# Refining a nanobody against a SnoaL-like domain-containing protein

Target, a SnoaL-like domain-containing protein: MSNKEIVVKAMKEFFVDRDHNAIEKYWQENYIQHNPGMIDGHPGLRDILKNSIDSGFKWEPGIFVESGDLVIAHSEVHGWGPNPLIVVDIFRFEDGKIAEHWDVVQEEVPASKTASGNSMTSFNRKGSDK

Starting nanobody: QVQLQESGGGLVQPGGSLRLSCAASGDFSSIKIVGWYRQAPGHQRELVAVKSRGGAAHYTESVKGRFTISRDNARKMVYLQMNSLKPEDTAVYYCNASELYFYPLPDSPYSYWGQGTQVTVSS

Predicted starting complex, target first:
């Protein structure tokens, strides 16, 4: 299973299924977290599962880059905040598990309000509202 | 740093209305999400309403159509208009402000909480 395939499964099992067993299955115990609002390790992941916002979580990746032990995903995220978010996640792998994570997060601006008319997602071009 | 102080709670009959206010001091311009959370005795604190700087709002299902969150940047105020109040709305209501684009996690240094205001809806 490629590191990209592991990321896709981990994101589904952890965020969509909210399966606490995904933590030990996909993340290293000494996992290093660089998001400024999160803490390191499995305790940081357990905090995310406690932050239960009713309904609507979706992770919709479109662009992946794989290089060595790194996976980068550019995605649209719903349900994490009141507005949809555009997220670049960077995962570093060690021994087939996620060892380190960085992200960049921006609020989504609808295509109708962008200067170019293009959406911020990889799925949509000028003239698309989805 | 942002400090928050809620007001406007009180006792009200079922079907009544209240408007909660949250006064912010400090650097309110850095705040990306504002919100109201509530905690009833014996329960966990739960999200009631949140609003992004871009205007998008989210409400917990039980309050949709009855509650409205708003934000006044010039006055550094956050409001919760609560209409058609029910006994199950009885709780301490907390104002929240976040410098990040996602909902607050425990112990985040980028999220700020008020001390709370009691809302009681007596049957």
């Amino acid at each position: 299973m490629s590191n990209k395939e592991i990321v896709v499964k981990a994101m589904k099992e952890f965020f969509v299924d909210r399966d606490h067993n995904a933590i030990e299955k996909y993340w290293q115990e000494n996992y290093i977290q660089h998001n400024p609002g999160m803490i390191d390790g499995h305790p940081g992941l357990r905090d995310i599962l406690k932050n239960s916002i009713d309904s609507g979580f979706k992770w919709e990746p479109g662009i992946f880059v794989e290089s060595g032990d790194l996976v980068i995903a550019h995605s649209e995220v719903h349900g994490w905040g009141p507005n949809p978010l555009i997220v670049v996640d960077i995962f570093r792998f060690e021994d087939g598990k996620i060892a380190e994570h960085w992200d960049v997060v921006q609020e989504e601006v609808p295509a109708s309000k962008t200067a170019s008319g293009n959406s911020m997602t990889s799925f949509n071009r000028k003239g698309s509202d989805k | 740093q942002v400090q928050l102080q809620e007001s406007g709670g009180g006792l009200v009959q079922p079907g009544g209305s209240l408007r909660l206010s949250c006064a912010a001091s400090g650097d309110f311009s850095s705040i990306k999400i504002v919100g109201w959370y509530r905690q009833a005795p014996g329960h966990q604190r739960e999200l009631v309403a949140v609003k992004s700087r871009g205007g998008a709002a989210h409400y917990t299902e039980s309050v949709k159509g009855r509650f409205t969150i708003s934000r006044d940047n010039a006055r550094k105020m956050v409001y919760l208009q609560m209409n058609s109040l029910k006994p199950e709305d009885t709780a301490v209501y907390y104002c929240n402000a976040s410098e990040l684009y996602f909902y607050p996690l425990p112990d985040s240094p980028y999220s700020y909480w008020g001390q709370g205001t009691q809302v009681t809806v007596s049957s």

The site on the target combined a loop from N35 to I39, a helix and its following loop from D47 to D54, a loop from W80 to N83, and the strand residues L85, V105 and E107. The nanobody began with CDR1 and CDR2 gathered around target P82 and CDR3 spread across much of the rest. Residues are numbered sequentially along each chain, without an antibody scheme.

Every structure and binding effect here was computed, and none was measured. Each step modified the best design so far.

## Step 1: S52F + Y101W

S52F + Y101W sharply reduced predicted binding relative to the starting design. Binder S52, in CDR2, had touched target P82 and hydrogen-bonded to E107, while Y101 in CDR3 lay against target V105 and E107. The variant could not be placed reliably. Two larger rings near E107 may have crowded the site, but neither could be blamed individually, and both were dropped.

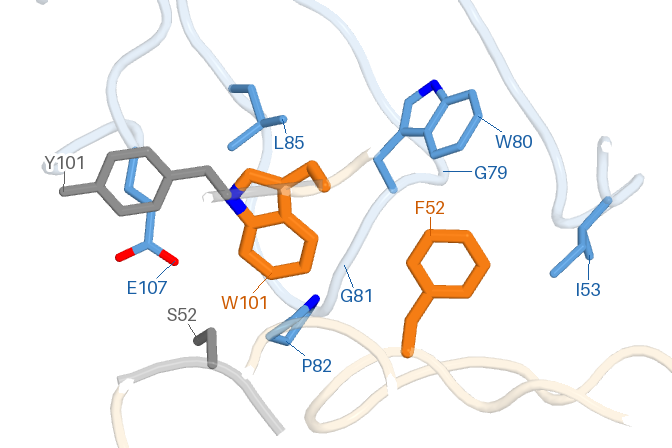
Y101W and S52F near target W80, P82, L85 and E107, with old side chains gray, new ones orange and target residues blue. These views use one predicted model apiece and draw its polar contacts as dashes; the text goes by what most predictions agree on, which may be fewer bonds.

## Step 2: F102M + D107Q

The calculation placed F102M + D107Q above the starting design. In CDR3, F102 had contacted target N35 and W80; the flexible methionine kept W80 and exchanged N35 for M38. Binder position 107 had lacked a stable contact, but as glutamine it reached target I39. Binder S108 also met target G37, while H58 lost its hydrogen bond to target D54.

A more adaptable hydrophobic side chain and the removal of a negative charge near target D47 were both plausible explanations. The pair was carried forward.

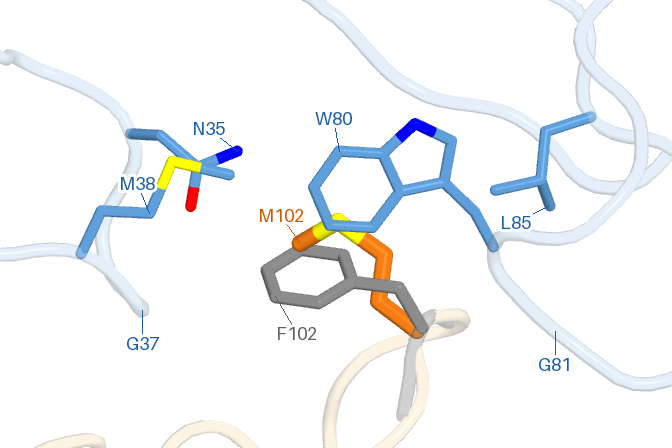
F102M beside target N35, G37, M38 and W80.

## Step 3: P104G

With P104G introduced, binding was expected to weaken. The backbone of this CDR3 proline had hydrogen-bonded to target N51, which glycine only grazed. Binder Y103 lost its hydrogen bonds to target W80 and G81, and L105 left target M38. New contacts with target D47, K50 and D54 did not compensate. Proline probably helped shape the loop, so that flexible glycine unsettled its neighbours. P104 stayed.

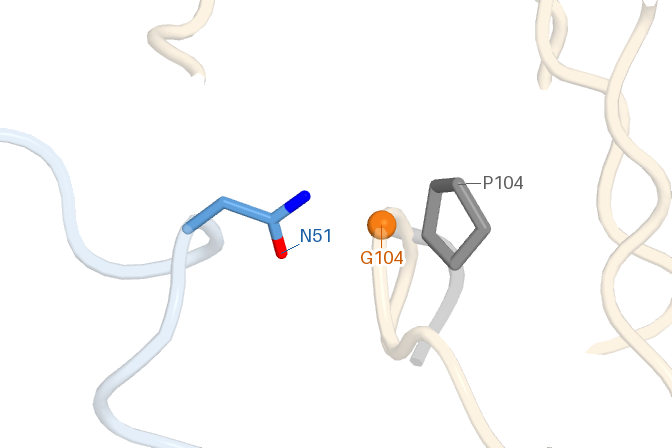
P104G next to target N51.

## Step 4: Y103P

Y103P improved predicted binding over the best design so far. The CDR3 tyrosine had covered target I53 and G79 through P82, with hydrogen bonds to the backbones of W80 and G81. Proline gave up those bonds and sat against target S52, I53 and W80. Binder M102 gained target G37, while L105 lost M38.

Losing hydrogen bonds did not prevent a gain, perhaps because consecutive prolines stiffened the loop in a shape suited to this largely nonpolar patch. Y103P was kept.

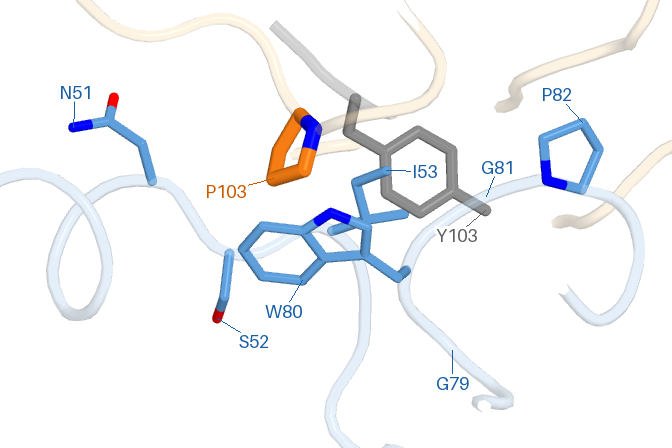
Y103P among target S52, I53, W80 and P82.

## Step 5: S52F

S52F alone ranked below the best design so far in predicted binding. Phenylalanine replaced the serine's hydrogen bond to target E107 with contacts to W80, G81, N83, L85 and E107. However, binder I33 and V50 both left target P82, and M102 moved from target W80 to N35. The ring apparently made room for itself by displacing useful packing, and serine was retained.

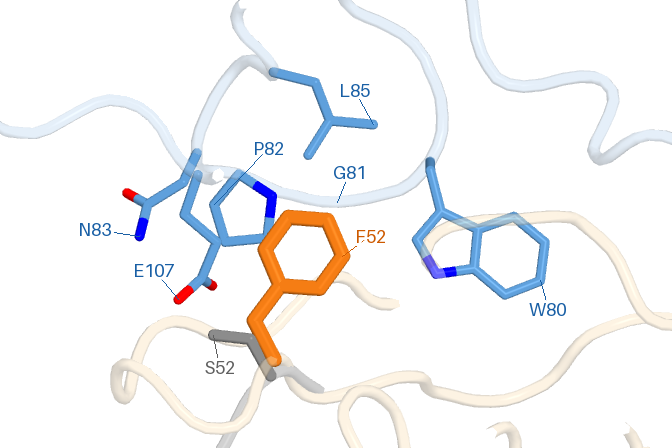
S52F with target W80, N83, L85 and E107.

## Step 6: H58Y + M102F

Adding H58Y + M102F was predicted to weaken binding. In CDR2, H58 had rested on target P82; tyrosine instead touched I53 and hydrogen-bonded to the D54 backbone. Binder F102 kept target M38 and W80 but traded G37 for N35. Either shift could have been costly, and neither substitution was kept.

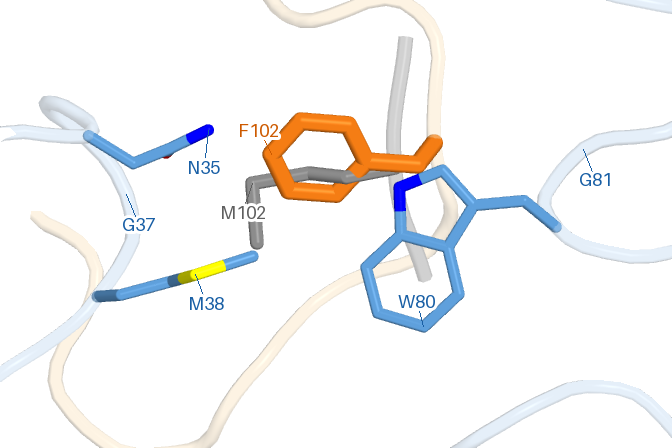
M102F alongside target N35, G37, M38 and W80.

## Step 7: L100F + S108I

For L100F + S108I, predicted binding deteriorated greatly. These CDR3 positions had faced one target loop, L100 against P36 and S108 against G37. No dependable binding pose emerged. Close approach to that loop may leave little space for a ring or a branched side chain, though the pair did not reveal which mattered. Both were discarded.

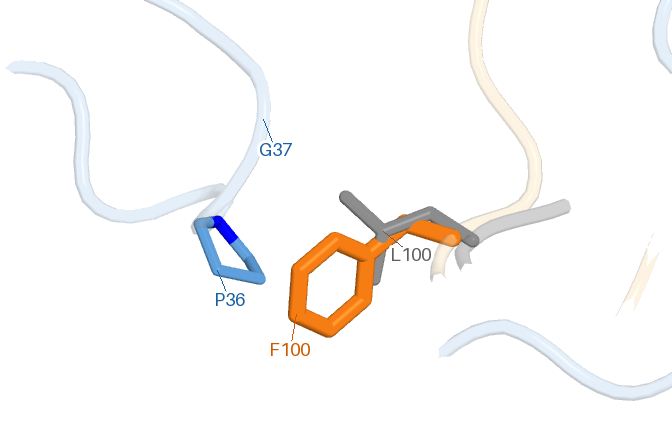
L100F facing target P36 and G37.

## Step 8: V50P

The calculation put V50P below the best design so far. Valine and proline at this CDR2 position both contacted target P82, so the contacts did not explain the loss. Proline lacks a backbone NH and may have disturbed the nanobody's own strand. Valine remained.

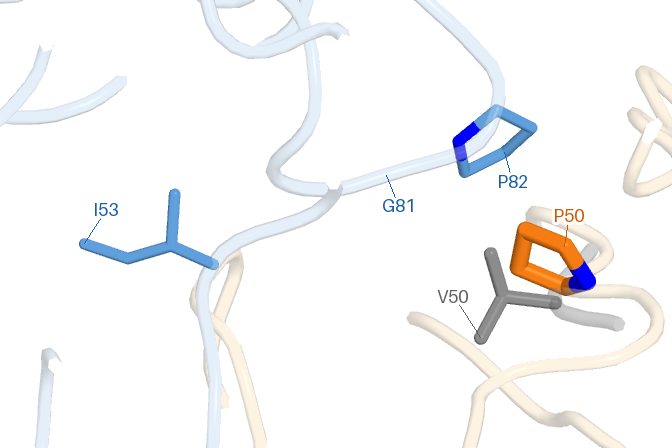
V50P near target I53, G81 and P82.

## Step 9: P103E + P104F

With P103E + P104F, binding was expected to be far weaker. Binder P103 had nestled against target S52, I53 and W80, while P104 only brushed N51. The variant's position on the target was uncertain. It removed both backbone restraints and introduced a charge at a largely nonpolar patch, either of which could have hurt. Both prolines stayed.

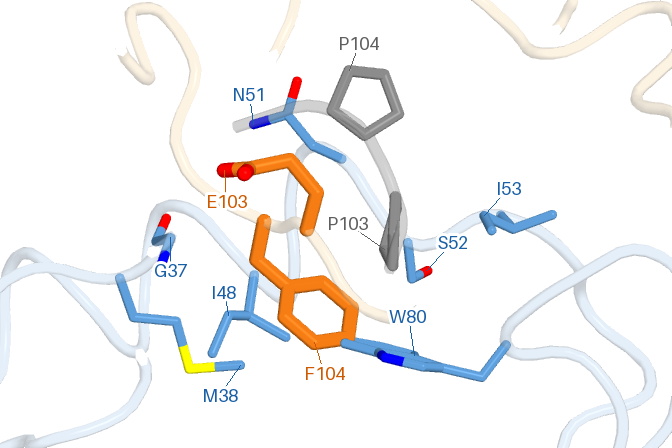
P104F and P103E overlaid on the earlier design's pose, near target N51, S52, I53 and W80.

## Step 10: M102F

M102F by itself lowered predicted binding relative to the best design so far. As in step 6, the ring retained target M38 and W80 and exchanged G37 for N35. This isolated a preference for methionine, whose flexible chain probably fitted between the two target loops better than a rigid ring. It did not establish whether D107Q had also helped in step 2. M102 was retained.

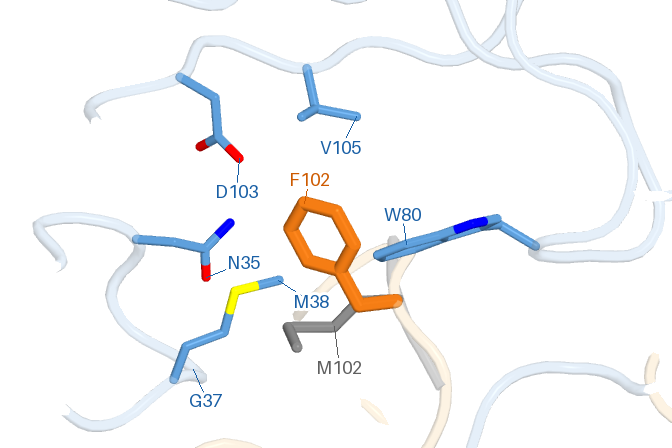
M102F amid target N35, G37, M38 and W80.

## Step 11: P104L

P104L ranked far below the best design so far in predicted binding. Both residues made only a glancing contact with target N51, but further along CDR3, P106, Q107 and S108 lost target D47, I39 and G37, respectively. Binder Y110 picked up G37. Together with the glycine result, this suggested that P104 mattered mainly for positioning the loop, and it was left in place.

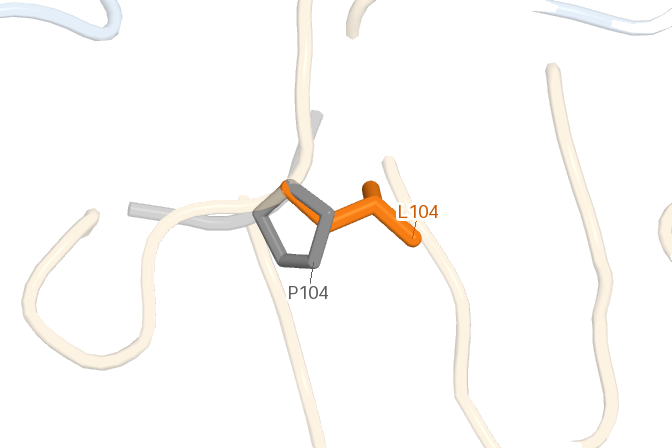
P104L, with no target residue near enough to be drawn.

## Step 12: A56F + P103A

Introducing A56F + P103A was expected to weaken binding greatly. CDR2 position 56 touched target N83 before and after. Binder A103 formed a backbone hydrogen bond with target W80 but lost proline's packing against S52, I53 and W80. Binder S52 gained a hydrogen bond to target N83, while M102 and P106 lost target G37 and D47. A looser CDR3 was a plausible cause, although A56F could have contributed. Neither was kept.

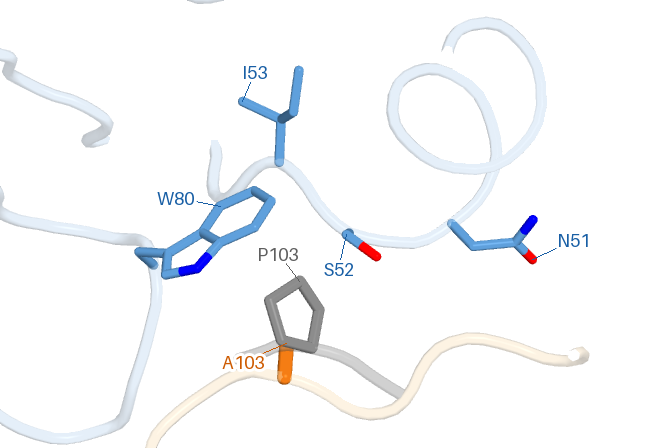
P103A beside target N51, S52, I53 and W80.

## Step 13: S52K + P104Y

S52K + P104Y caused a large drop in predicted binding. Binder S52 had hydrogen-bonded to target E107, and P104 had skimmed N51. Lysine could in principle pair with that glutamate, but no reliable complex was obtained. Since other replacements of P104 had hurt by themselves, this said little about lysine specifically. The pair was dropped.

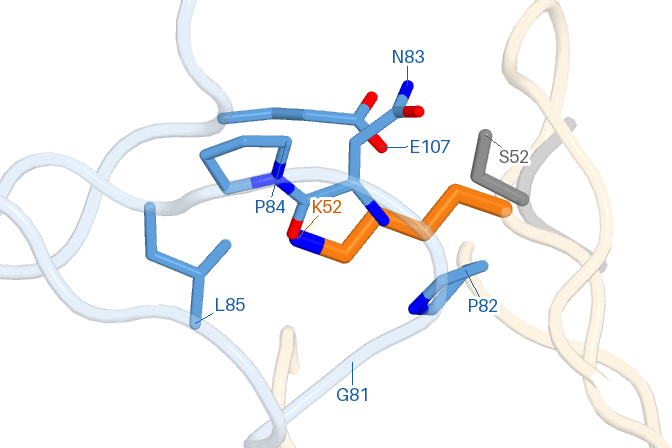
S52K superimposed on the earlier design's pose, near target P82, N83, L85 and E107.

## Step 14: A56R + Y110D

The calculation placed A56R + Y110D well below the best design so far, a large loss. Arginine turned alanine's simple contact with target N83 into hydrogen bonds; binder S52 also bonded to N83, and L105 regained target M38. In CDR3, however, D110 lost the tyrosine's contact with target P36. Aromatic rings stack well against proline, so that loss may have outweighed the gains. Both substitutions were discarded.

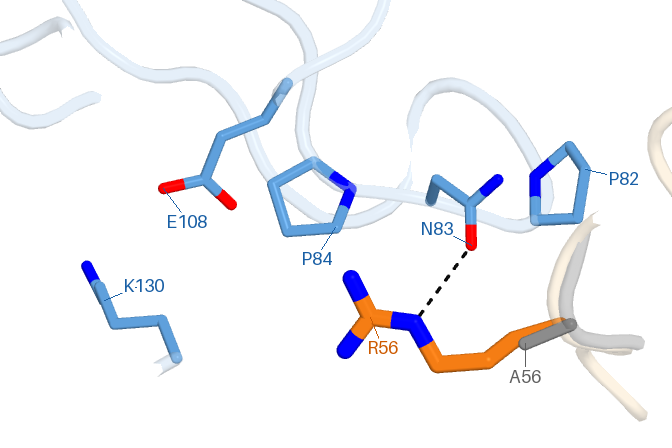
A56R near target P82, N83 and P84.

## Step 15: S52F + Y110F

With S52F + Y110F, binding was expected to decline. Binder F110 preserved the contact with target P36. F52 lost serine's bond to target E107 and lay against W80 and G81. Binder I33 shifted from target P82 to W80, V50 left P82, and M102 exchanged W80 for N35. The resemblance to step 5 pointed toward S52F as the likely cause. Neither was carried forward.

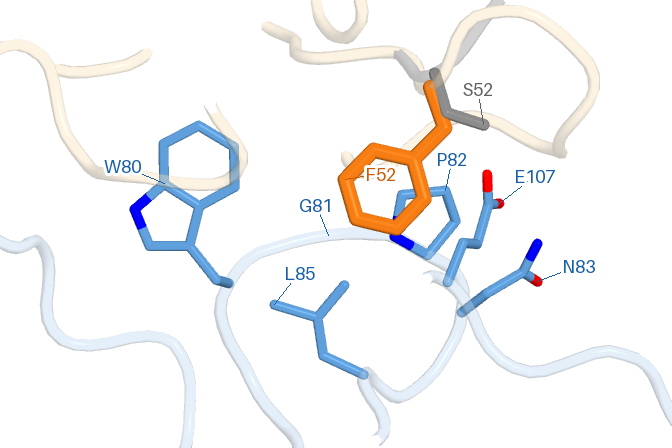
S52F among target W80, G81, P82 and E107.

## Step 16: A56R + Y101F

A56R + Y101F left predicted binding about unchanged. Binder R56 only grazed target P82 and N83, and S52 gained a hydrogen bond to N83. F101 matched tyrosine's contacts with target L85, V105 and E107, suggesting that the hydroxyl was dispensable. Arginine's apparent tolerance here also made Y110D the likelier culprit in step 14. The pair was not adopted.

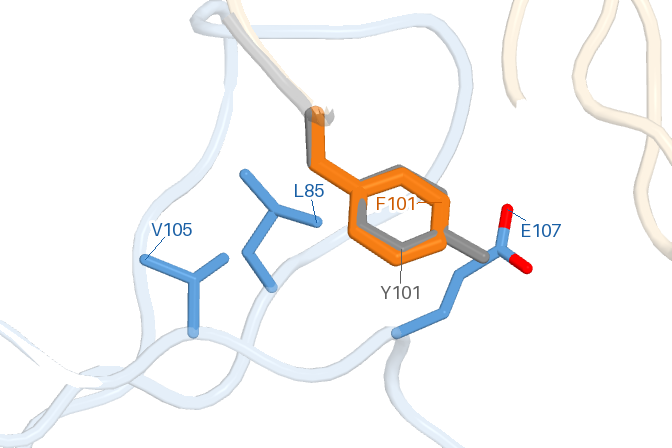
Y101F against target L85, V105 and E107.

## Step 17: Y101S

Y101S fell far below the best design so far in predicted binding. Tyrosine had covered target L85, V105 and E107; with serine, the nanobody had no trustworthy pose. Keeping a hydroxyl while removing the ring probably left too little surface to cover these strand residues. The substitution was dropped.

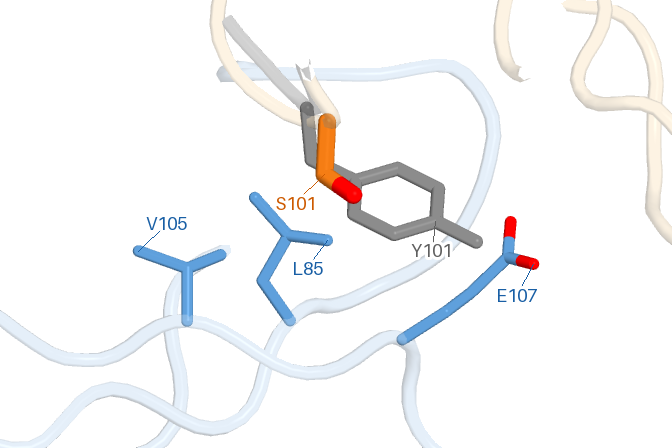
Y101S laid onto the earlier design's pose, beside target L85, V105 and E107.

## Step 18: Y59W + Y101W

Introducing Y59W + Y101W was predicted to strengthen binding. CDR2 position 59 had no lasting target contact with either side chain. Binder W101 kept target L85, V105 and E107 and extended to N83, which binder S52 now also touched. The broader ring was the more direct explanation, although an indirect effect of Y59W could not be excluded. Y101W had fared differently in step 1, beside F52 and in an earlier CDR3. Both substitutions were kept.

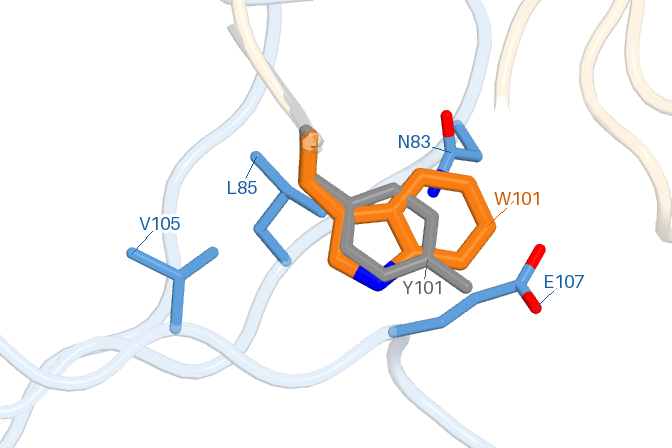
Y101W with target N83, L85, V105 and E107.

## The resulting design

The best design overall carried Y59W + Y101W + F102M + Y103P + D107Q. Its predicted binding was far better than the starting design's, and its interface was modelled with confidence.

Final sequence: QVQLQESGGGLVQPGGSLRLSCAASGDFSSIKIVGWYRQAPGHQRELVAVKSRGGAAHWTESVKGRFTISRDNARKMVYLQMNSLKPEDTAVYYCNASELWMPPLPQSPYSYWGQGTQVTVSS

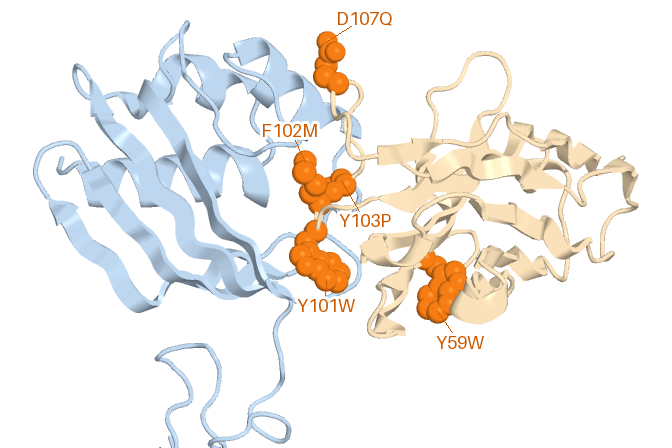
The whole final complex, with the target pale blue, the binder pale orange and side chains that differ from the start as orange spheres.

## What this target wants from a binder

The predictions favored a CDR3 with a large aromatic at 101 over target L85 and V105, methionine at 102 between target M38 and W80, and prolines at 103 and 104, probably to hold the loop's shape. Less directly, they supported L100 and an aromatic at 110 against target P36, a small residue at 108 against G37, and glutamine at 107 beside I39; these were only varied in pairs.

Outside CDR3, they favored preserving binder I33, V50 and H58 around target P82, with a small serine at 52. The changes to avoid were phenylalanine at binder 52 or 102, proline at 50, loss of the ring at 101 and replacement of P104. Extra contacts or hydrogen bonds did not improve predicted binding when they came at the expense of this packing.